Target, the Bacillaceae UPF0738 protein MJG50_12915: MQKHIEINNFQLLNDKLMLEGNCSNISTDSLKASGQMLVDSDSYAFIYKLENEQEYIYVRLTIELWTALKNVINNRLPVVLQLNGLKIELENIIEELTYLISNIEGNANYGEEMVAKVEEAFL

Starting design, a 93-residue minibinder: ELFKLLKGIDKLIIQARKMKAKGESVDKIDKKLLEKVIKSGIEIKESKYAGNIQSVLSSIKNVVKNKKDPEAVSELIDLMQKLAMLQFKADTE

The site spanned target strands bearing L38, D40, K49, Y56 and Y58, neighboring loops, and a helical stretch from E96 to N103. Binder helix 1 lay against target Y56 and reached E96 and Y99, while helix 4 met N103, D40, Y58 and K3.

All structures and outcomes were computed, and none was confirmed by experiment. Each candidate carried one swap and was compared with the working design, the best obtained up to that point.

## Candidate 1: position 10

Swapping D to I at position 10 weakened predicted binding. On helix 1, D10 had formed a salt bridge with target K49, hydrogen-bonded to Y56 and rested against Q36. Isoleucine still touched K49 and Y56 but could supply neither polar bond, which probably explained the loss. The salt bridge from binder K7 to target E51 also disappeared. D10 was retained.

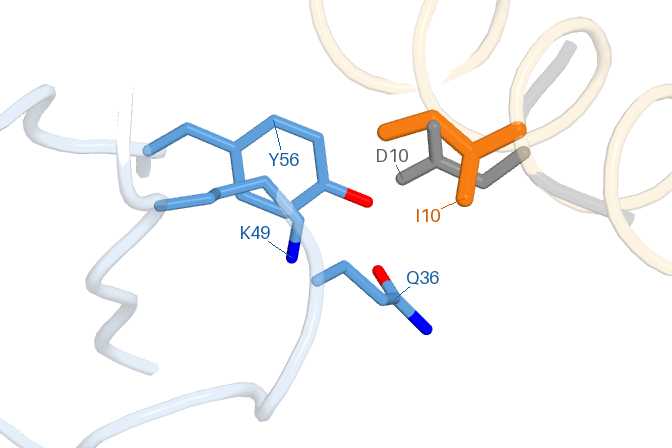
D to I at position 10 near target Q36, K49 and Y56, with the old side chain gray, the new one orange and target residues blue. Only one of the repeated predictions is pictured each time, with dashes for its possible hydrogen bonds; the discussion ignores those that don't recur across predictions.

## Candidate 2: position 75

Following the swap of E to A at position 75, the binder was predicted to bind about as strongly as before. Neither side chain made a lasting target contact from this helix 4 position, so the charge appeared dispensable. The swap was not carried forward.

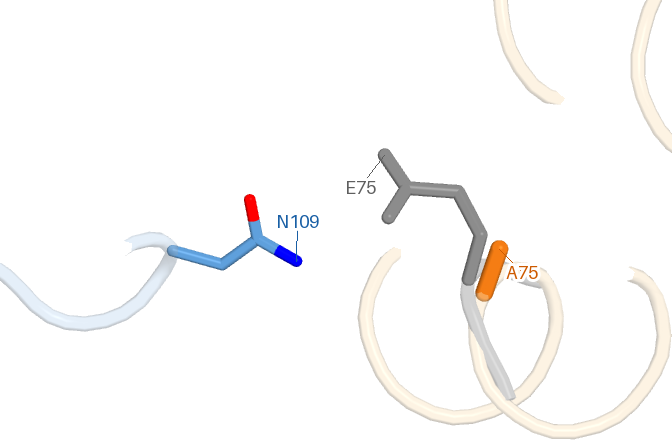
E to A at position 75, with target N109.

## Candidate 3: position 81

With Q to K at position 81, the predicted advantage lay with the working design. Q81, on helix 4, had only grazed target Y110. Lysine lay against L38 and L100, hydrogen-bonded to the M37 backbone and paired with E96, while binder D91 lost its salt bridge to target K3. That loss, or the cost of placing a charge among leucines, may have outweighed the new contacts. Q81 stayed.

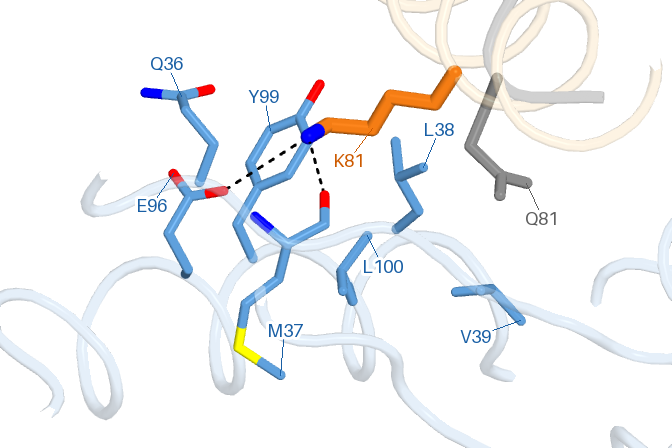
Q to K at position 81, with target M37, L38, E96 and L100.

## Candidate 4: position 88

Swapping F to Y at position 88 improved predicted binding. F88, on helix 4, had leaned on target Y58. Tyrosine kept that contact, also fitted against H4, L38, D40 and I47, and hydrogen-bonded to H4 and R60. Its hydroxyl probably anchored the ring by engaging the polar edge of a partly hydrophobic patch. This candidate became the working design.

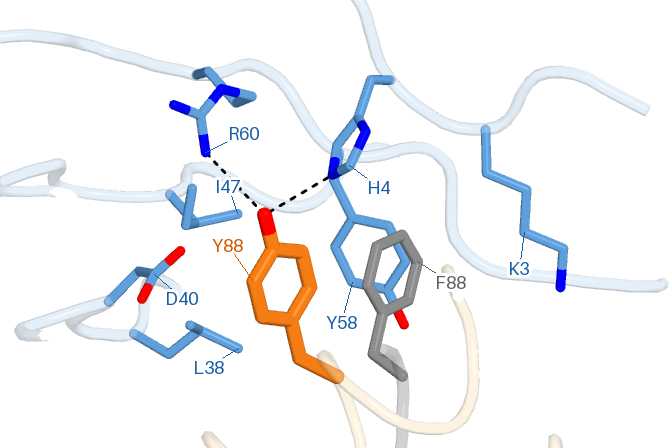
F to Y at position 88, with target H4, L38, D40, I47, Y58 and R60.

## Candidate 5: position 89

After the swap of K to R at position 89, the binder was expected to bind more weakly. From helix 4, K89 had formed salt bridges with target D40 and D42, whereas arginine engaged only D40. Since the charge was unchanged, lysine's compact amino group may simply have fitted these carboxylates better. K89 was kept.

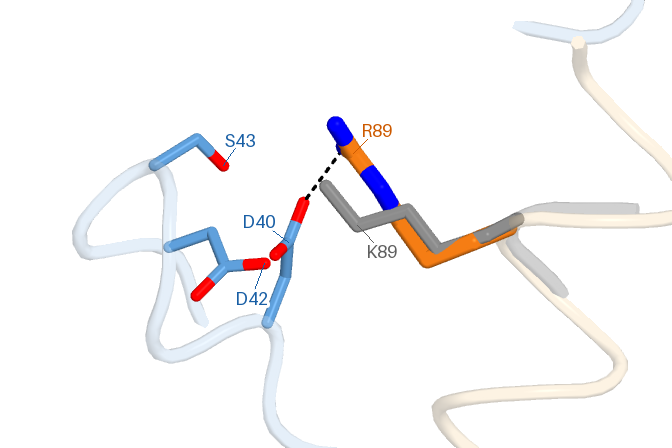
K to R at position 89, with target D40 and D42.

## Candidate 6: position 81

Q to K at position 81, now alongside binder Y88, left the working design with a large predicted advantage. Here glutamine had hydrogen-bonded to target Y110, while lysine merely lay against Y99 with no charged partner. Binder Y88 also lost its hydrogen bond to target R60, suggesting a disturbance farther along helix 4. The swap was discarded.

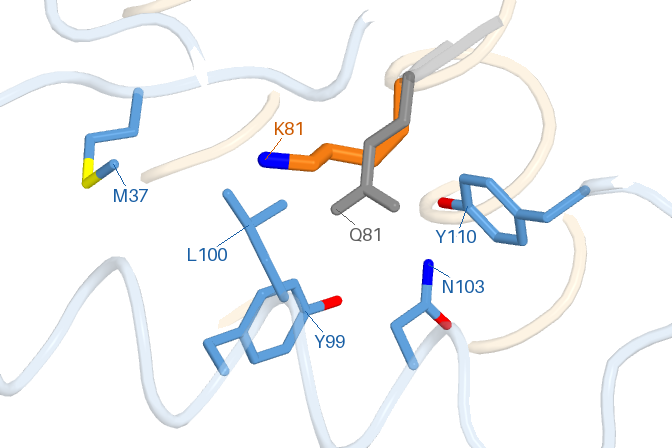
Q to K at position 81, with target Y99 and Y110.

## Candidate 7: position 91

Swapping D to M at position 91 weakened modelled binding. Near the end of helix 4, D91 had sat against target K3 and Y58, forming a salt bridge with the former and a hydrogen bond with the latter. Methionine only brushed Y58, and binder T92 lost contact with that ring too. The helix end had probably loosened, and D91 remained.

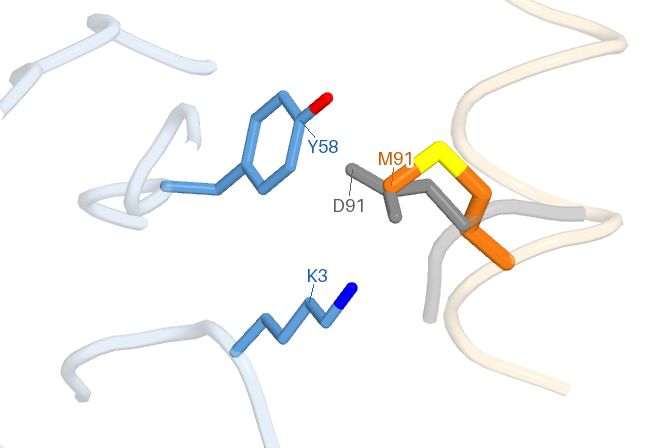
D to M at position 91, with target K3 and Y58.

## Candidate 8: position 85

Following the swap of M to E at position 85, the binder was predicted to bind more strongly. M85, on helix 4, had only skimmed target L38 through S41. Glutamate settled against V39 and D40 and hydrogen-bonded to the backbone and side chain of S41. These bonds apparently outweighed any repulsion from nearby D40 and D42. E85 joined Y88 in the working design.

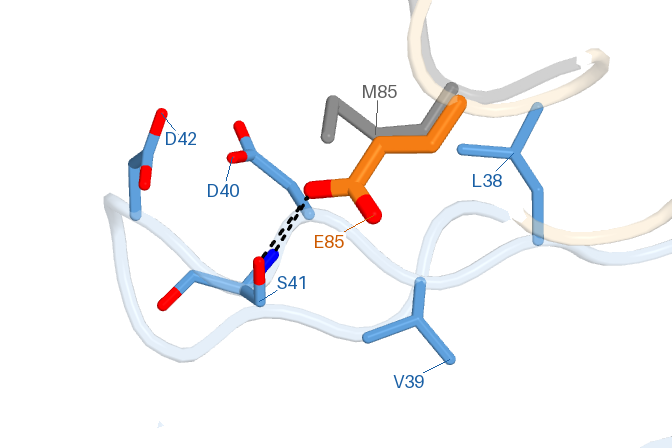
M to E at position 85, with target V39, D40, S41 and D42.

## Candidate 9: position 91

D to I at position 91 roughly tied with the working design in predicted binding. Isoleucine stayed against target K3 but gave up the salt bridge and the contacts with Y58. Binder E85 also no longer sat close to the like-charged target D42, which may have compensated. Charge at position 91 thus seemed inessential in this background, although the swap was not adopted.

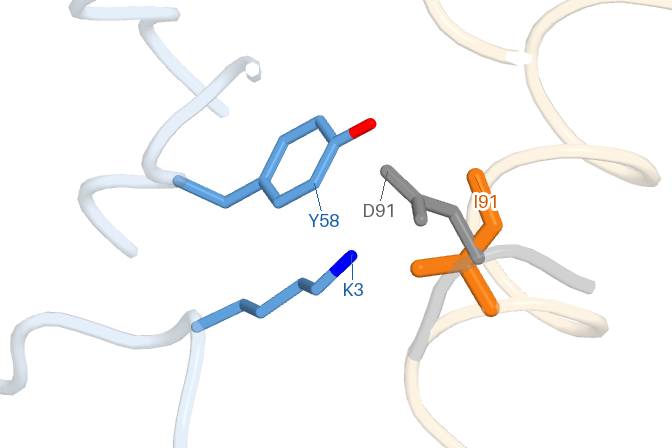
D to I at position 91, with target K3 and Y58.

## Candidate 10: position 42

Swapping I to S at position 42 had essentially no effect on predicted binding. The position lay on binder helix 2, where neither residue held a persistent contact with the target. The working design was unchanged.

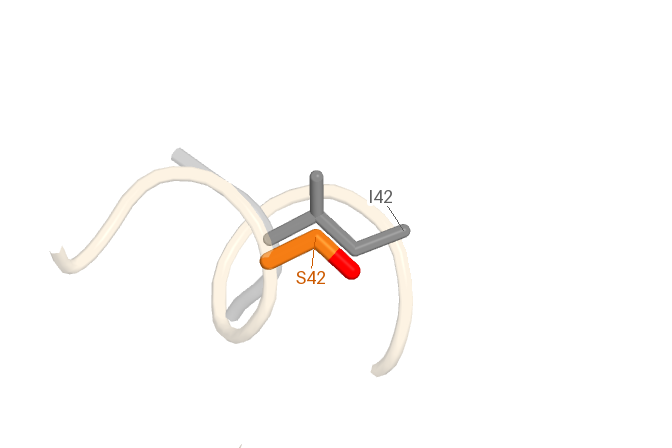
I to S at position 42, with no target residue near enough to be drawn.

## Candidate 11: position 88

After the swap of Y to D at position 88, the binder was expected to bind far more weakly. Of tyrosine's target partners, aspartate retained only Y58, and binder E85 lost its bond to the target S41 backbone. The short, charged side chain probably could neither cover L38 and I47 nor reach H4 and R60. Y88 was retained.

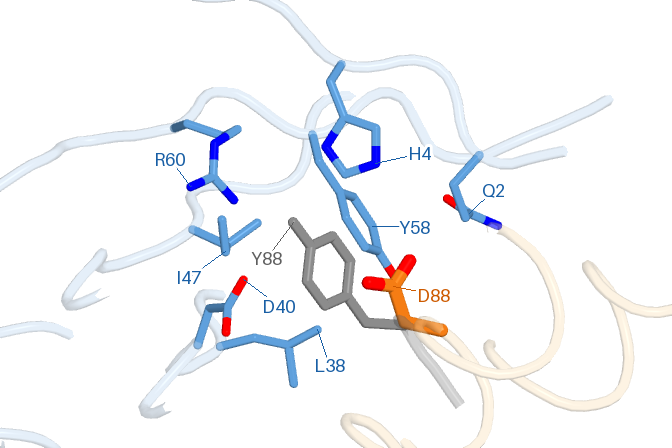
Y to D at position 88, with target H4, L38, I47, Y58 and R60.

## Candidate 12: position 85

For E to K at position 85, the computed comparison favored the working design. Lysine gained a salt bridge with target D42 and still hydrogen-bonded to S41, but lost the backbone bond and the fit against V39 and D40. Binder I14 also parted from target Q36. Glutamate can accept a hydrogen bond from a backbone amide and lysine's side chain cannot, which may have mattered more than complementary charge. E85 stayed.

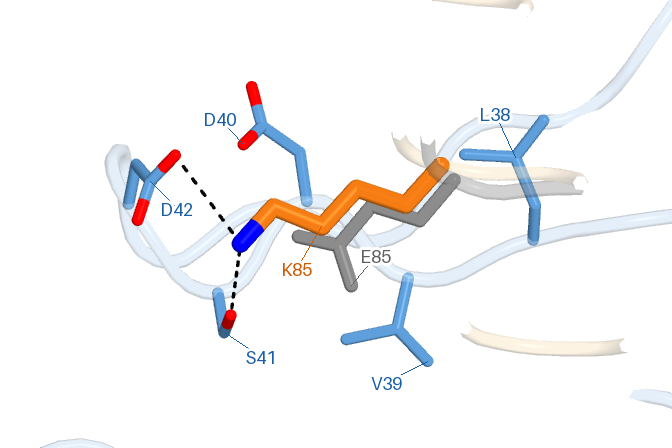
E to K at position 85, with target V39, D40, S41 and D42.

## Candidate 13: position 17

Swapping R to L at position 17 weakened predicted binding. Leucine preserved this helix 1 residue's contact with target Y99 but removed its salt bridge with E96, the likely cause. Elsewhere, binder K89 fitted less closely against target D42, and new bonds from binder D10 to target Q36 and binder Q81 to target Y99 did not make up the difference. R17 was kept.

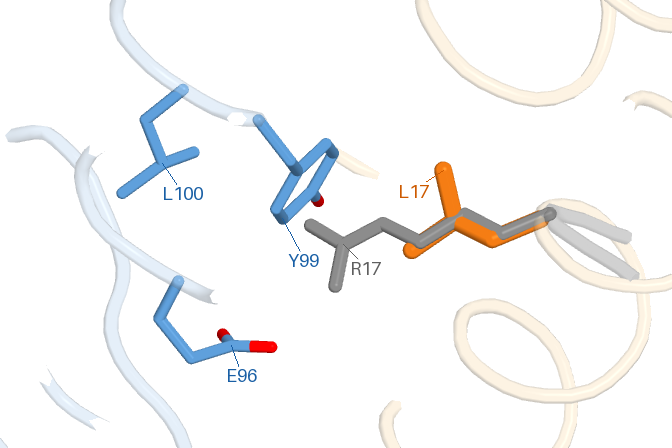
R to L at position 17, with target E96 and Y99.

## Candidate 14: position 81

Following the swap of Q to E at position 81, modelled binding was about as strong as before. In this working design glutamine had hydrogen-bonded to target N103, whereas glutamate made only glancing contact with L100, N103 and Y110. Neither that bond nor the contact of binder I14 with target Q36, also lost, seemed to contribute much. Q81 remained.

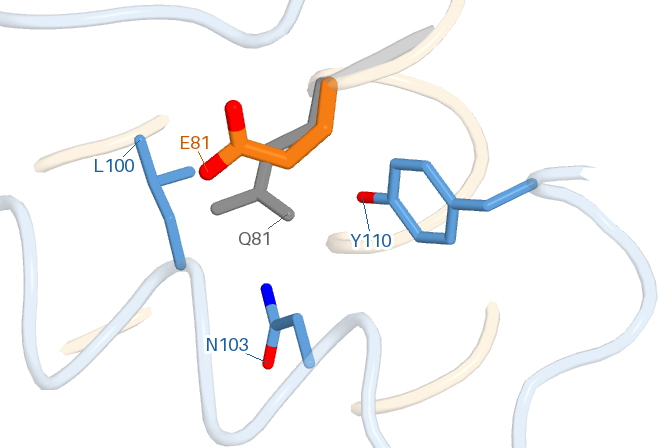
Q to E at position 81, with target L100, N103 and Y110.

## Candidate 15: position 88

With Y to W at position 88, the working design held a large predicted advantage. Tryptophan covered the same target residues but exchanged the hydrogen bonds to H4 and R60 for bonding to Q2. Binder D91 also lost its close fit to target K3 and its contacts with Y58. The bulkier ring probably misplaced its polar group and displaced the helix end. The swap was dropped.

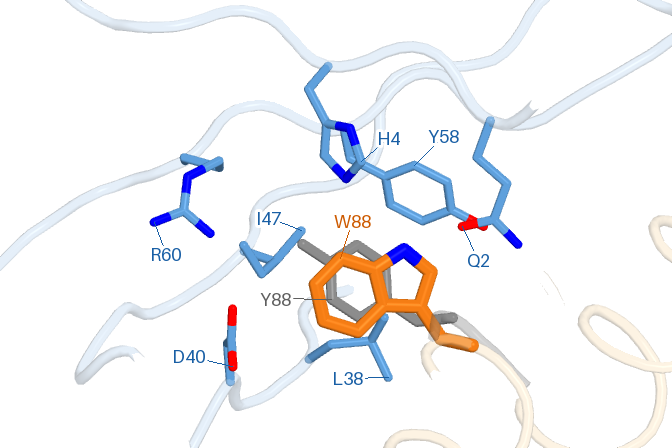
Y to W at position 88, with target Q2, H4, Y58 and R60.

## Candidate 16: position 91

Swapping D to E at position 91 left predicted binding about the same. Glutamate reproduced the packing, the salt bridge with target K3 and the hydrogen bond with Y58, so the extra length appeared to be tolerated. The working design kept D91.

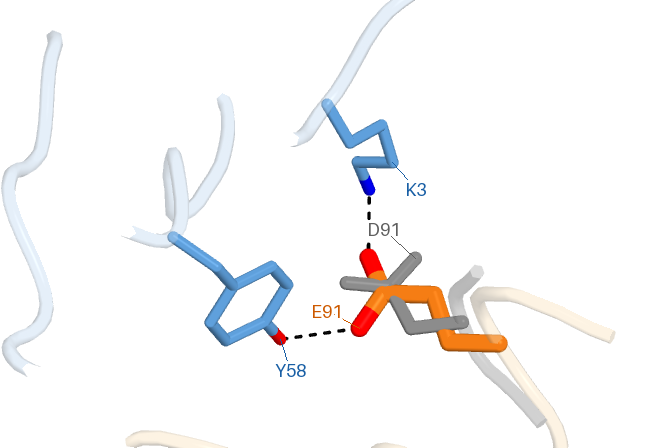
D to E at position 91, with target K3 and Y58.

## Candidate 17: position 6

After the swap of L to G at position 6, the binder was predicted to bind more strongly. L6, on helix 1, had rested on target Y56, while glycine scarcely reached K49 or Y56. However, a backbone hydrogen bond appeared between binder K7 and target Y56, and binder Q87 bonded to target Y58. Packing of binder I14 on target Q36 and binder K89 on target D42 was lost. Although glycine usually destabilizes helices, removing bulk may have let the binder seat better. The swap was adopted.

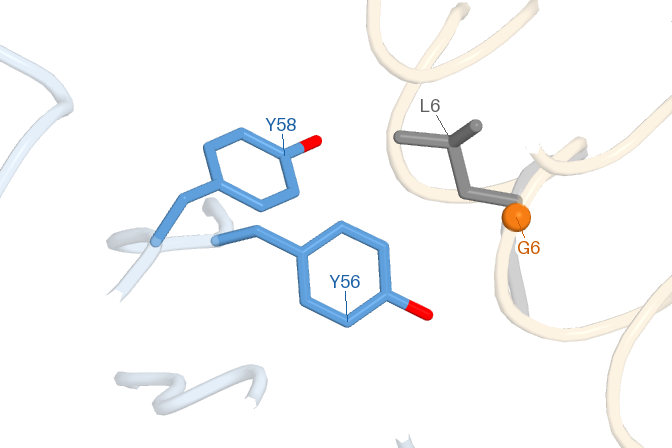
L to G at position 6, with target Y56 and Y58.

## Final design

The best design combined G6, E85 and Y88. It had a confidently modelled interface and was predicted to bind far better than the start.

Final sequence: ELFKLGKGIDKLIIQARKMKAKGESVDKIDKKLLEKVIKSGIEIKESKYAGNIQSVLSSIKNVVKNKKDPEAVSELIDLMQKLAELQYKADTE

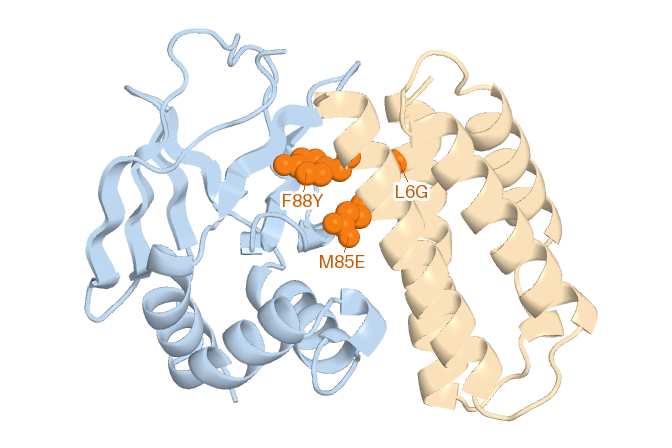
The final complex, with the target pale blue, the binder pale orange and side chains that differ from the start as orange spheres.

On binder helix 4, the predictions favored tyrosine at 88, combining ring packing with hydrogen bonds to target H4 and R60, glutamate at 85 to engage S41, and lysine at 89 to pair with D40 and D42. On helix 1, they favored aspartate at 10 for target K49 and Y56, arginine at 17 for E96, and glycine over leucine at 6. Binder F3, K7 and D78 also contacted the target but were never varied.

The predictions tolerated binder A75, S42, E81, and either E or I at 91. They disfavored I10, L17, K81, K85, R89 and M91, and strongly disfavored D or W at 88. Overall, they rewarded side chains of suitable size with well-placed hydrogen bonds more reliably than added salt bridges.